Engineer: The target, a universal stress protein from Cyanobacteriota, presents an exposed strand edge beside a helix where greasy and charged side chains mingle. A binder has to satisfy backbone hydrogen bonds, cover nonpolar surface and accommodate several arginines at once.

The target sequence is: MFFQQILVALNRSPLADRVFDRTLDLVENRPVSLKFLHFIAGPIAGRSPSFGNVGLSPLSPQTSPMPADLLVDRTLTEARQWLETYLEKAKQRGIWAEGECNIGEPGFWICELARKWDVDLIIVGRRGRQGIEEAVLGSVSNYVVHHAPCSVLAIQGKSA

The starting minibinder is: MKEYEIIYFKVGKNKYKPYKIDYGEVSLEEREELLDAILKDPKKFEELLKSPKFKKVIEEIKQ

Structure prediction before any mutation:
């Protein structure tokens, strides 16, 4: 099997470092193609109505004011910079990976990109809960597990 | 609390079998064999599940 393509979802959460480290351990010394994804979810509940949902969801209004467009640009720039810190860490370990940061519903787009890129494995984090007998998936990882075109590895962070 | 990962193996259209993997019970050599099966050949993973040594560290999660 000479082409193995792995898609890794990273969110700005306490689990990001764990998901990243585990991924690197998994692919070290293996001929795989690695792509890290980070999606900025749509507008957070509680945002001012005056901003609207410009470019942050599939239902973005077209009449958005100029400040909303600037907010989207700044948010994407910050997210890409954050993701790039992980790509640099991978490079330091001799592992080359691509990164993609975009706006959209994460679960849906993770699955769509997995289909487009013919991904063999999706890696996601799952939220660990102390004292819970079963794993509790976040909404994104739950969506991915039920809609992915391939197998899914859910990495749990260590509880204190 | 045990540290574990869950692999959801795709076994058909919209059908997945979840397995819990307990890394504390595997040797480094067994870990490499498991990773090779996960990455290279999902059918090899099913063969590993028949092996007595991996039945101790891999548990199918009932739905």
């Amino acid at each position: 099997m000479f082409f193995q393509q792995i898609l890794v979802a990273l969110n700005r959460s306490p689990l990001a470092d764990r998901v990243f480290d585990r991924t690197l351990d998994l692919v070290e010394n293996r001929p795989v193609s690695l792509k890290f994804l980070h999606f900025i979810a749509g507008p957070i509940a509680g945002r001012s109505p005056s901003f609207g949902n410009v470019g942050l969801s599939p239902l973005s209004p077209q009449t958005s004011p100029m400040p909303a467009d600037l907010l989207v640009d700044r948010t994407l720039t910050e997210a890409r910079q954050w993701l790039e810190t992980y790509l640099e860490k991978a490079k330091q370990r001799g592992i080359w990976a691509e990164g993609e940061c975009n706006i959209g519903e994460p679960g849906f787009w993770i699955c769509e990109l997995a289909r487009k890129w013919d991904v063999d494995l999706i890696i996601v984090g799952r939220r660990g809960r102390q004292g819970i007998e079963e794993a509790v998936l976040g909404s994104v990882s739950n969506y991915v597990v039920h809609h992915a075109p391939c197998s899914v590895l859910a990495i749990q962070g260590k509880s204190a | 609390m045990k540290e574990y990962e869950i692999i959801y193996f795709k076994v058909g259209k919209n059908k997945y079998k979840p397995y819990k993997i307990d890394y504390g019970e595997v040797s480094l050599e067994e870990r490499e064999e498991l990773l090779d099966a996960i990455l290279k050949d999902p059918k090899k993973f099913e063969e590993l599940l028949k092996s007595p040594k991996f039945k101790k560290v891999i548990e199918e999660i009932k739905q």

How do they meet?

Analyst: The binder's first strand pairs with target V152 and A154, while its first helix lies against target L26 and R30. All structures and binding changes here are computational predictions, not observations. Each trial is compared with the parent sequence, the best design so far.

Engineer: Binder Y8 touches target V145 and V152, and second-strand Y16 hydrogen-bonds to target A148's backbone. What does Y8→K/Y16→M do?

Analyst: It ranks far worse, with no reliable placement. Losing aromatic cover and a hydrogen-bonding hydroxyl could both contribute.

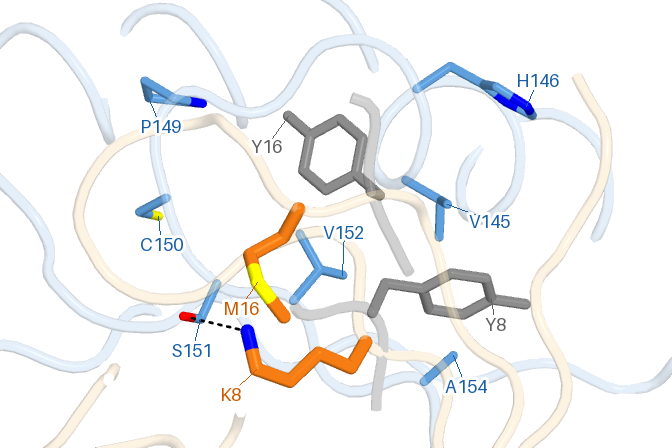
Y8→K/Y16→M near target V145 and V152, with old side chains gray, new ones orange and target residues blue. Here and below, any dashes link polar atoms that lie close in one sampled model; only those that persist from model to model count as bonds in the text.

Engineer: Binder loop residue E3 salt-bridges target R18, and helix residue L39 contacts target L26 and R30. What about E3→Y/L39→N?

Analyst: That pair ranks worse. Y3 still touches R18 but loses the bridge, while N39 hydrogen-bonds to the backbones of target F3 and L26. The lost charge or reduced nonpolar surface may be responsible.

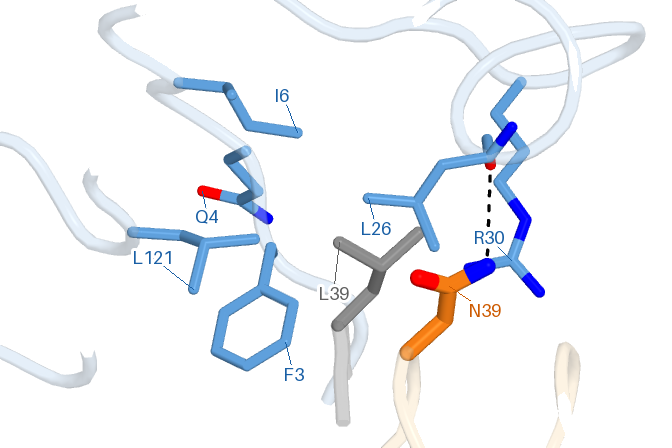
L39→N beside target F3, L26 and R30.

Engineer: Binder K40 sits near target R30, both positive. How does K40→E fare?

Analyst: About the same. E40 only grazes target F2, suggesting the repulsion costs little.

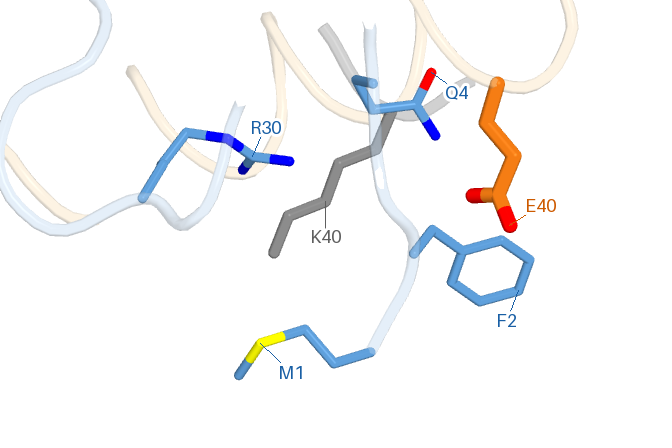
K40→E near target F2 and R30.

Engineer: And D36→N, where the binder's helix salt-bridges target R30?

Analyst: The ranking holds level. N36 hydrogen-bonds to R30, apparently an adequate substitute.

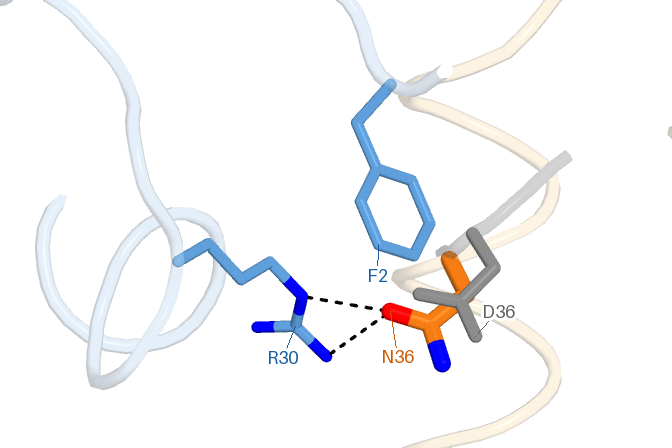
D36→N beside target R30.

Engineer: Binder K10 contacts target P149, C150 and S151, and L35 rests against target L26. What comes of K10→W/L35→W?

Analyst: The design ranks worse, and its placement is uncertain. Either bulky ring might crowd the interface.

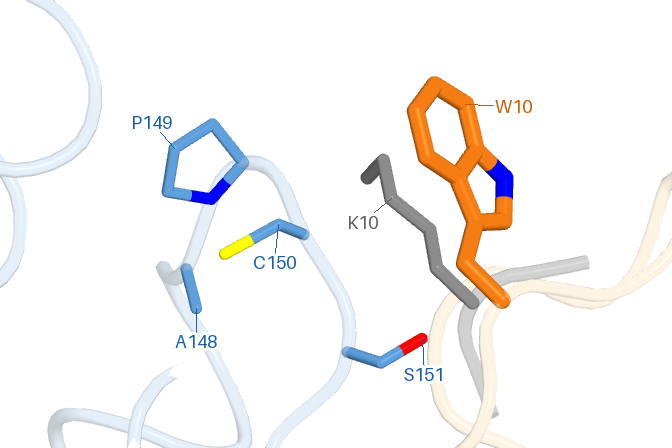
K10→W near target P149, C150 and S151.

Engineer: What about Y8→W alone, at the ring facing target V145 and V152?

Analyst: It ranks roughly even. W8 keeps the backbone pairing and also reaches target L137 and A154, without evident benefit.

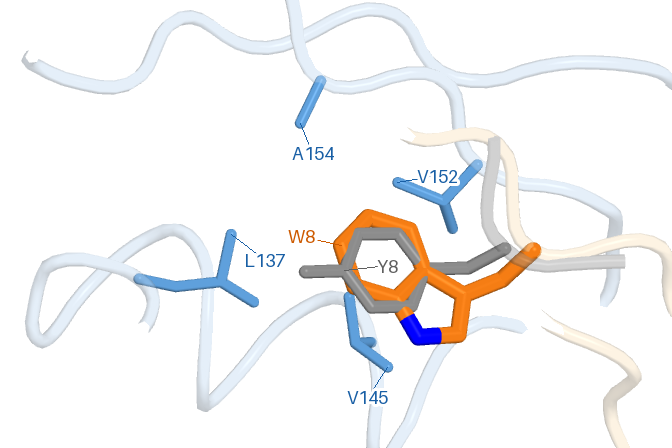
Y8→W among target L137, V145, V152 and A154.

Engineer: Binder R31 lies near positive target R22, and D36 pairs with target R30. How does R31→D/D36→Q rank?

Analyst: Far worse, with no dependable pose to explain why. The tolerated amide at 36 casts suspicion on R31→D, but glutamine is longer than asparagine, so neither edit is cleared.

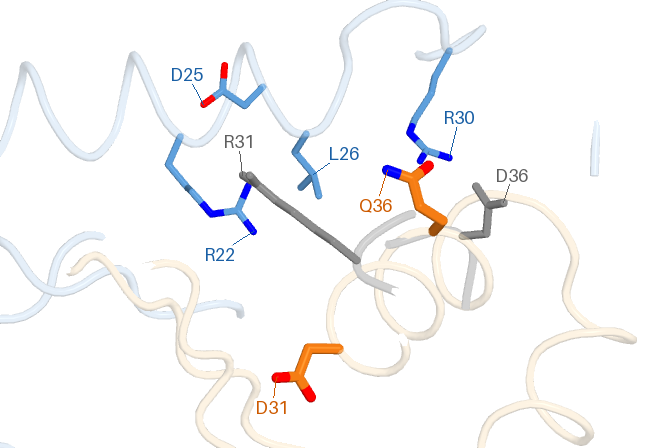
R31→D/D36→Q laid onto the parent's pose, near target R22, D25 and R30.

Engineer: Binder E32 also salt-bridges target R30. What if E32→D shortens it?

Analyst: The ranking is essentially unchanged. D32 scarcely reaches R30, so this bridge seems individually dispensable.

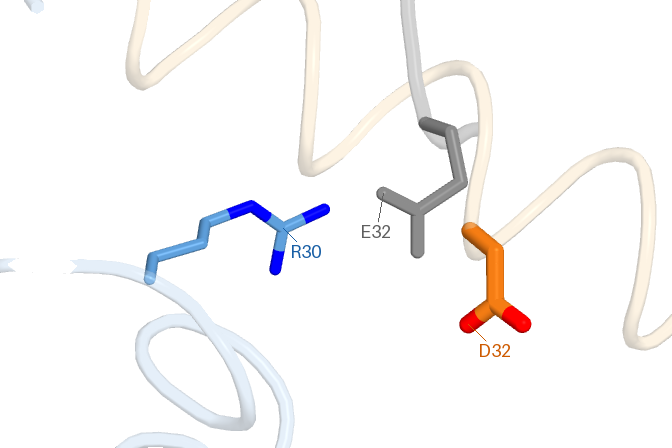
E32→D near target R30.

Engineer: Binder I6 touches target R126 and pairs with target A154's backbone. And I6→L?

Analyst: It comes out level. L6 keeps both interactions, as suits a similar side chain, though binder Y8 loses its packing against target V152.

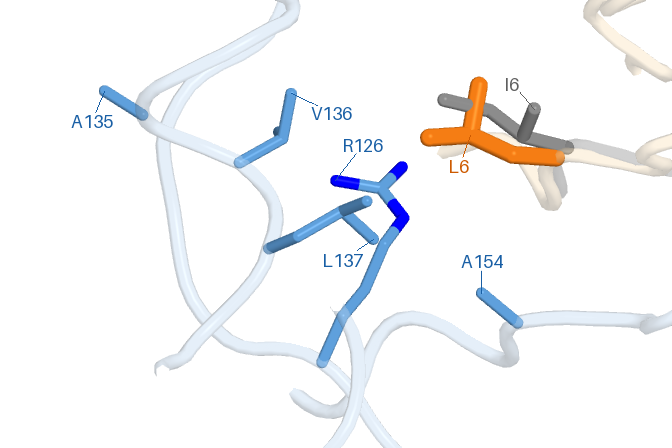
I6→L near target R126 and A154.

Engineer: What does L39→F do at the contact with target L26 and R30?

Analyst: It ranks about the same. F39 adds packing against target F3 and I6 and backbone bonds to target F2 and F3. Binder I7 shifts from target L153 to F3, possibly offsetting any gain.

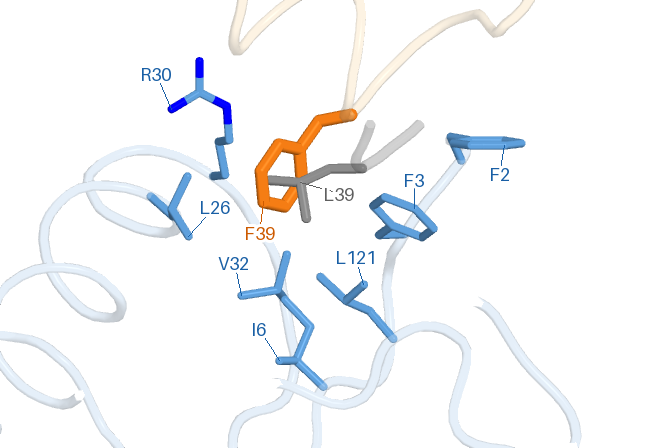
L39→F among target F3, I6, L26 and R30.

Engineer: Binder M1 brushes target G131, and I7 lies against target L153. What about M1→T/I7→V?

Analyst: Neither better nor worse. T1 has no lasting contact and V7 only skims target V152 and L153, so close packing here appears optional.

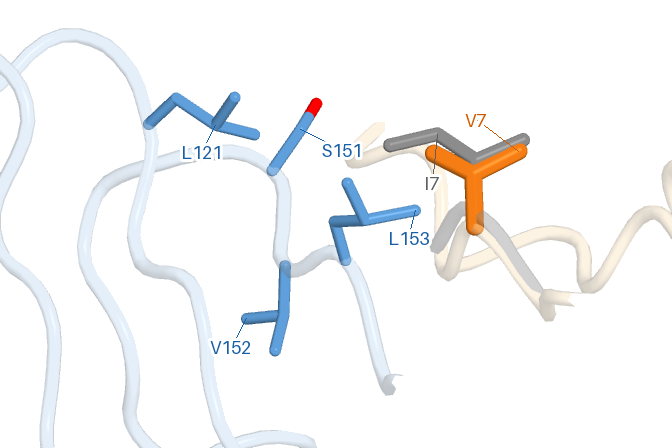
I7→V near target V152 and L153.

Engineer: And E3→D, at the salt bridge with target R18?

Analyst: The ranking hardly moves. D3 bridges both target R18 and R22, so a shorter acid seems to serve equally well.

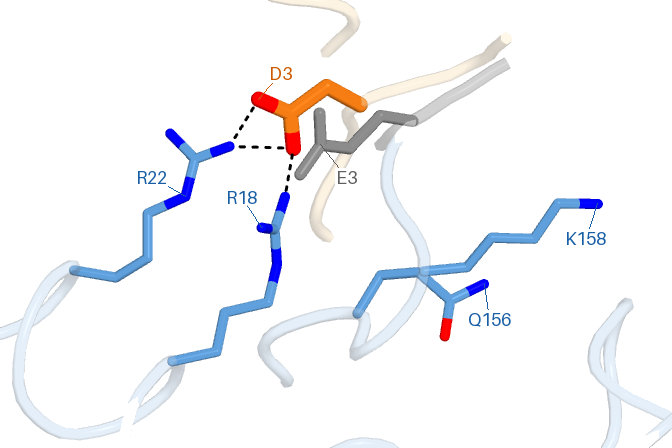
E3→D beside target R18 and R22.

Engineer: Y19 and D22, on the binder's second strand, have no persistent target contact. How does Y19→V/D22→E fare?

Analyst: It ranks worse, leaving the starting design as the parent sequence. Neither replacement engages the target, so contacts don't explain this.

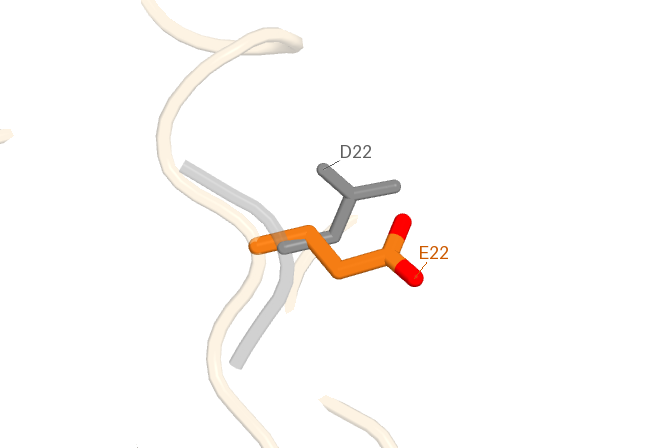
D22→E, with no target residue close enough to draw.

Engineer: Binder L35 and L39 both touch target L26, and L39 also meets target R30. What happens with L35→F/L39→I?

Analyst: This ranks far better and becomes the parent sequence. F35 covers target D25 and L26. I39 retains leucine's contacts, adding packing and a backbone bond with target F3. The helix probably fits more snugly, though neither edit can take sole credit.

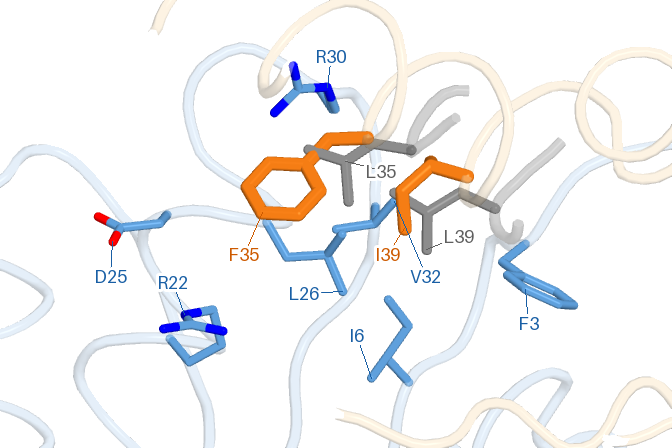
L35→F/L39→I against target F3, D25, L26 and R30.

Engineer: In this parent, binder R31 salt-bridges target D25. What about R31→S?

Analyst: That ranks worse. S31 makes no stable target contact, probably lacking the reach and charge that suit D25.

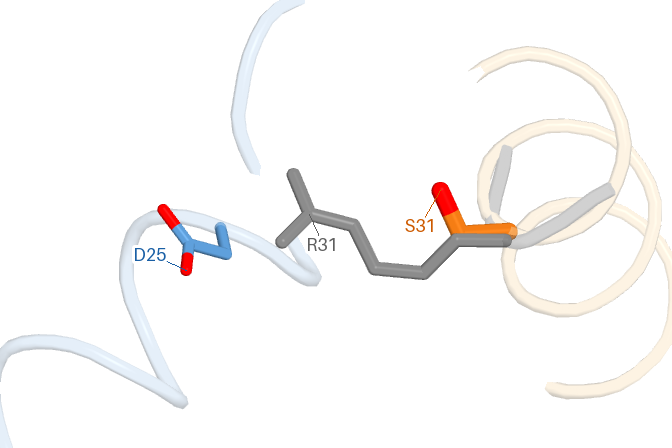
R31→S near target D25.

Engineer: P42, in the binder's second helix, lightly touches target M1. And P42→Q?

Analyst: The edit ranks worse. Q42 loses that contact, and binder F9 and I39 lose their hold on target F3. Proline's rigidity may help position the neighboring interface.

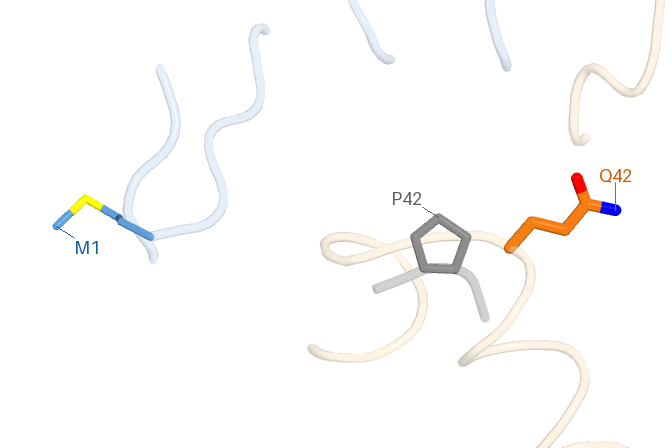
P42→Q near target M1.

Engineer: How does F35→N do, replacing the ring over target D25 and L26?

Analyst: It ranks better and is carried forward with I39. N35 still touches L26 while hydrogen-bonding to target R22 and the backbone of D25. A small amide plausibly suits this partly polar spot, even though binder R31 loses its bridge.

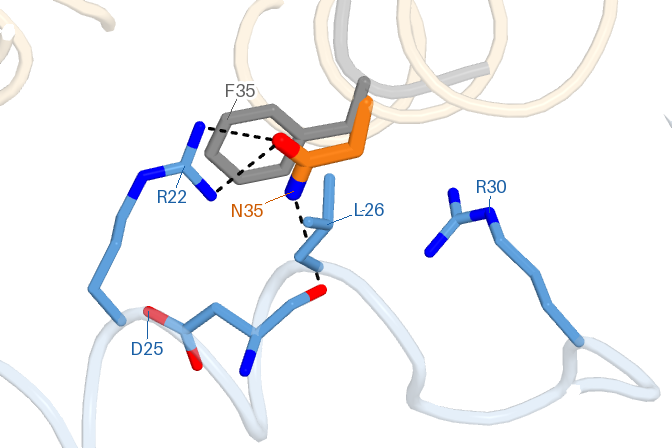
F35→N among target R22, D25 and L26.

Engineer: With N35 making those bonds and binder I6 paired to target A154, what does I6→M/N35→K do?

Analyst: It ranks far worse. M6 keeps the pairing and touches target R126. K35 salt-bridges target D25, but loses the bond to target R22 and approaches positive target R30. Repulsion is a plausible cause, although M6 may contribute.

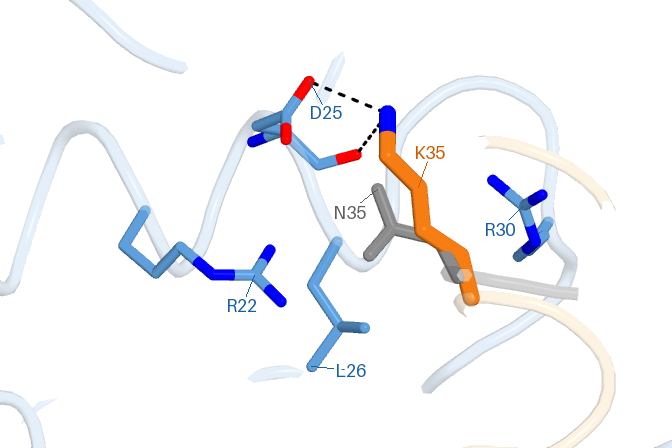
N35→K near target R22, D25 and R30.

Engineer: And N35→L/D36→K, changing that same amide and the acid paired with target R30?

Analyst: Far worse than the parent sequence. L35 touches target L26 without hydrogen bonds, and K36 lies against R30 with no salt bridge. Losing these polar interactions together probably hurts.

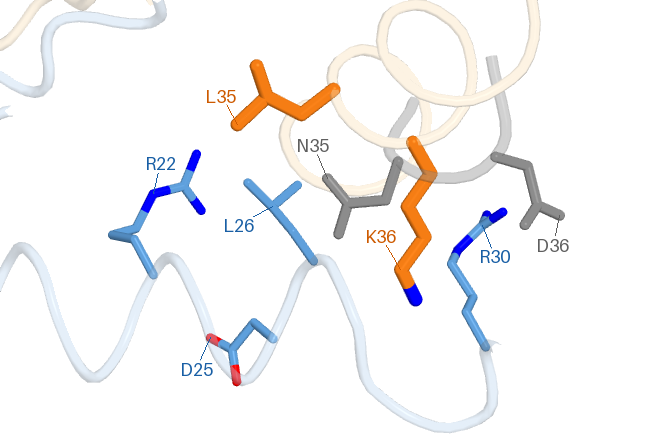
N35→L/D36→K near target R22, L26 and R30.

Engineer: Which design is best overall?

Analyst: The one carrying L35→N/L39→I, which ranks far better than the start and has a confidently predicted interface: MKEYEIIYFKVGKNKYKPYKIDYGEVSLEEREELNDAIIKDPKKFEELLKSPKFKKVIEEIKQ

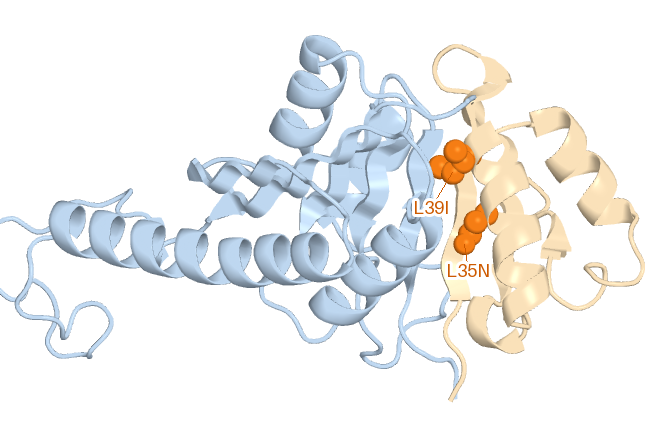
The final complex, target pale blue and binder pale orange, with L35→N/L39→I as orange spheres.

Engineer: So what does this target want from a binder?

Analyst: The predictions favor a strand paired to target A154 and V152 through binder positions 6 and 8, with isoleucine or leucine at 6 and an aromatic ring at 8. On the helix, they favor asparagine at 35, bonding to target R22 and D25, and a nonpolar residue at 39 against target F3, L26 and R30. Isoleucine fills that role in the best design, though its own contribution is not isolated. Acids at binder 3, 5, 32 and 36 complement the target's arginines, with some latitude at 3, 32 and 36.

They disfavor serine at binder 31 and glutamine in place of P42. Paired edits also caution against lysine at 8, 35 or 36, aspartate at 31, tryptophans at 10 and 35, and assuming that residues away from the interface are free to change.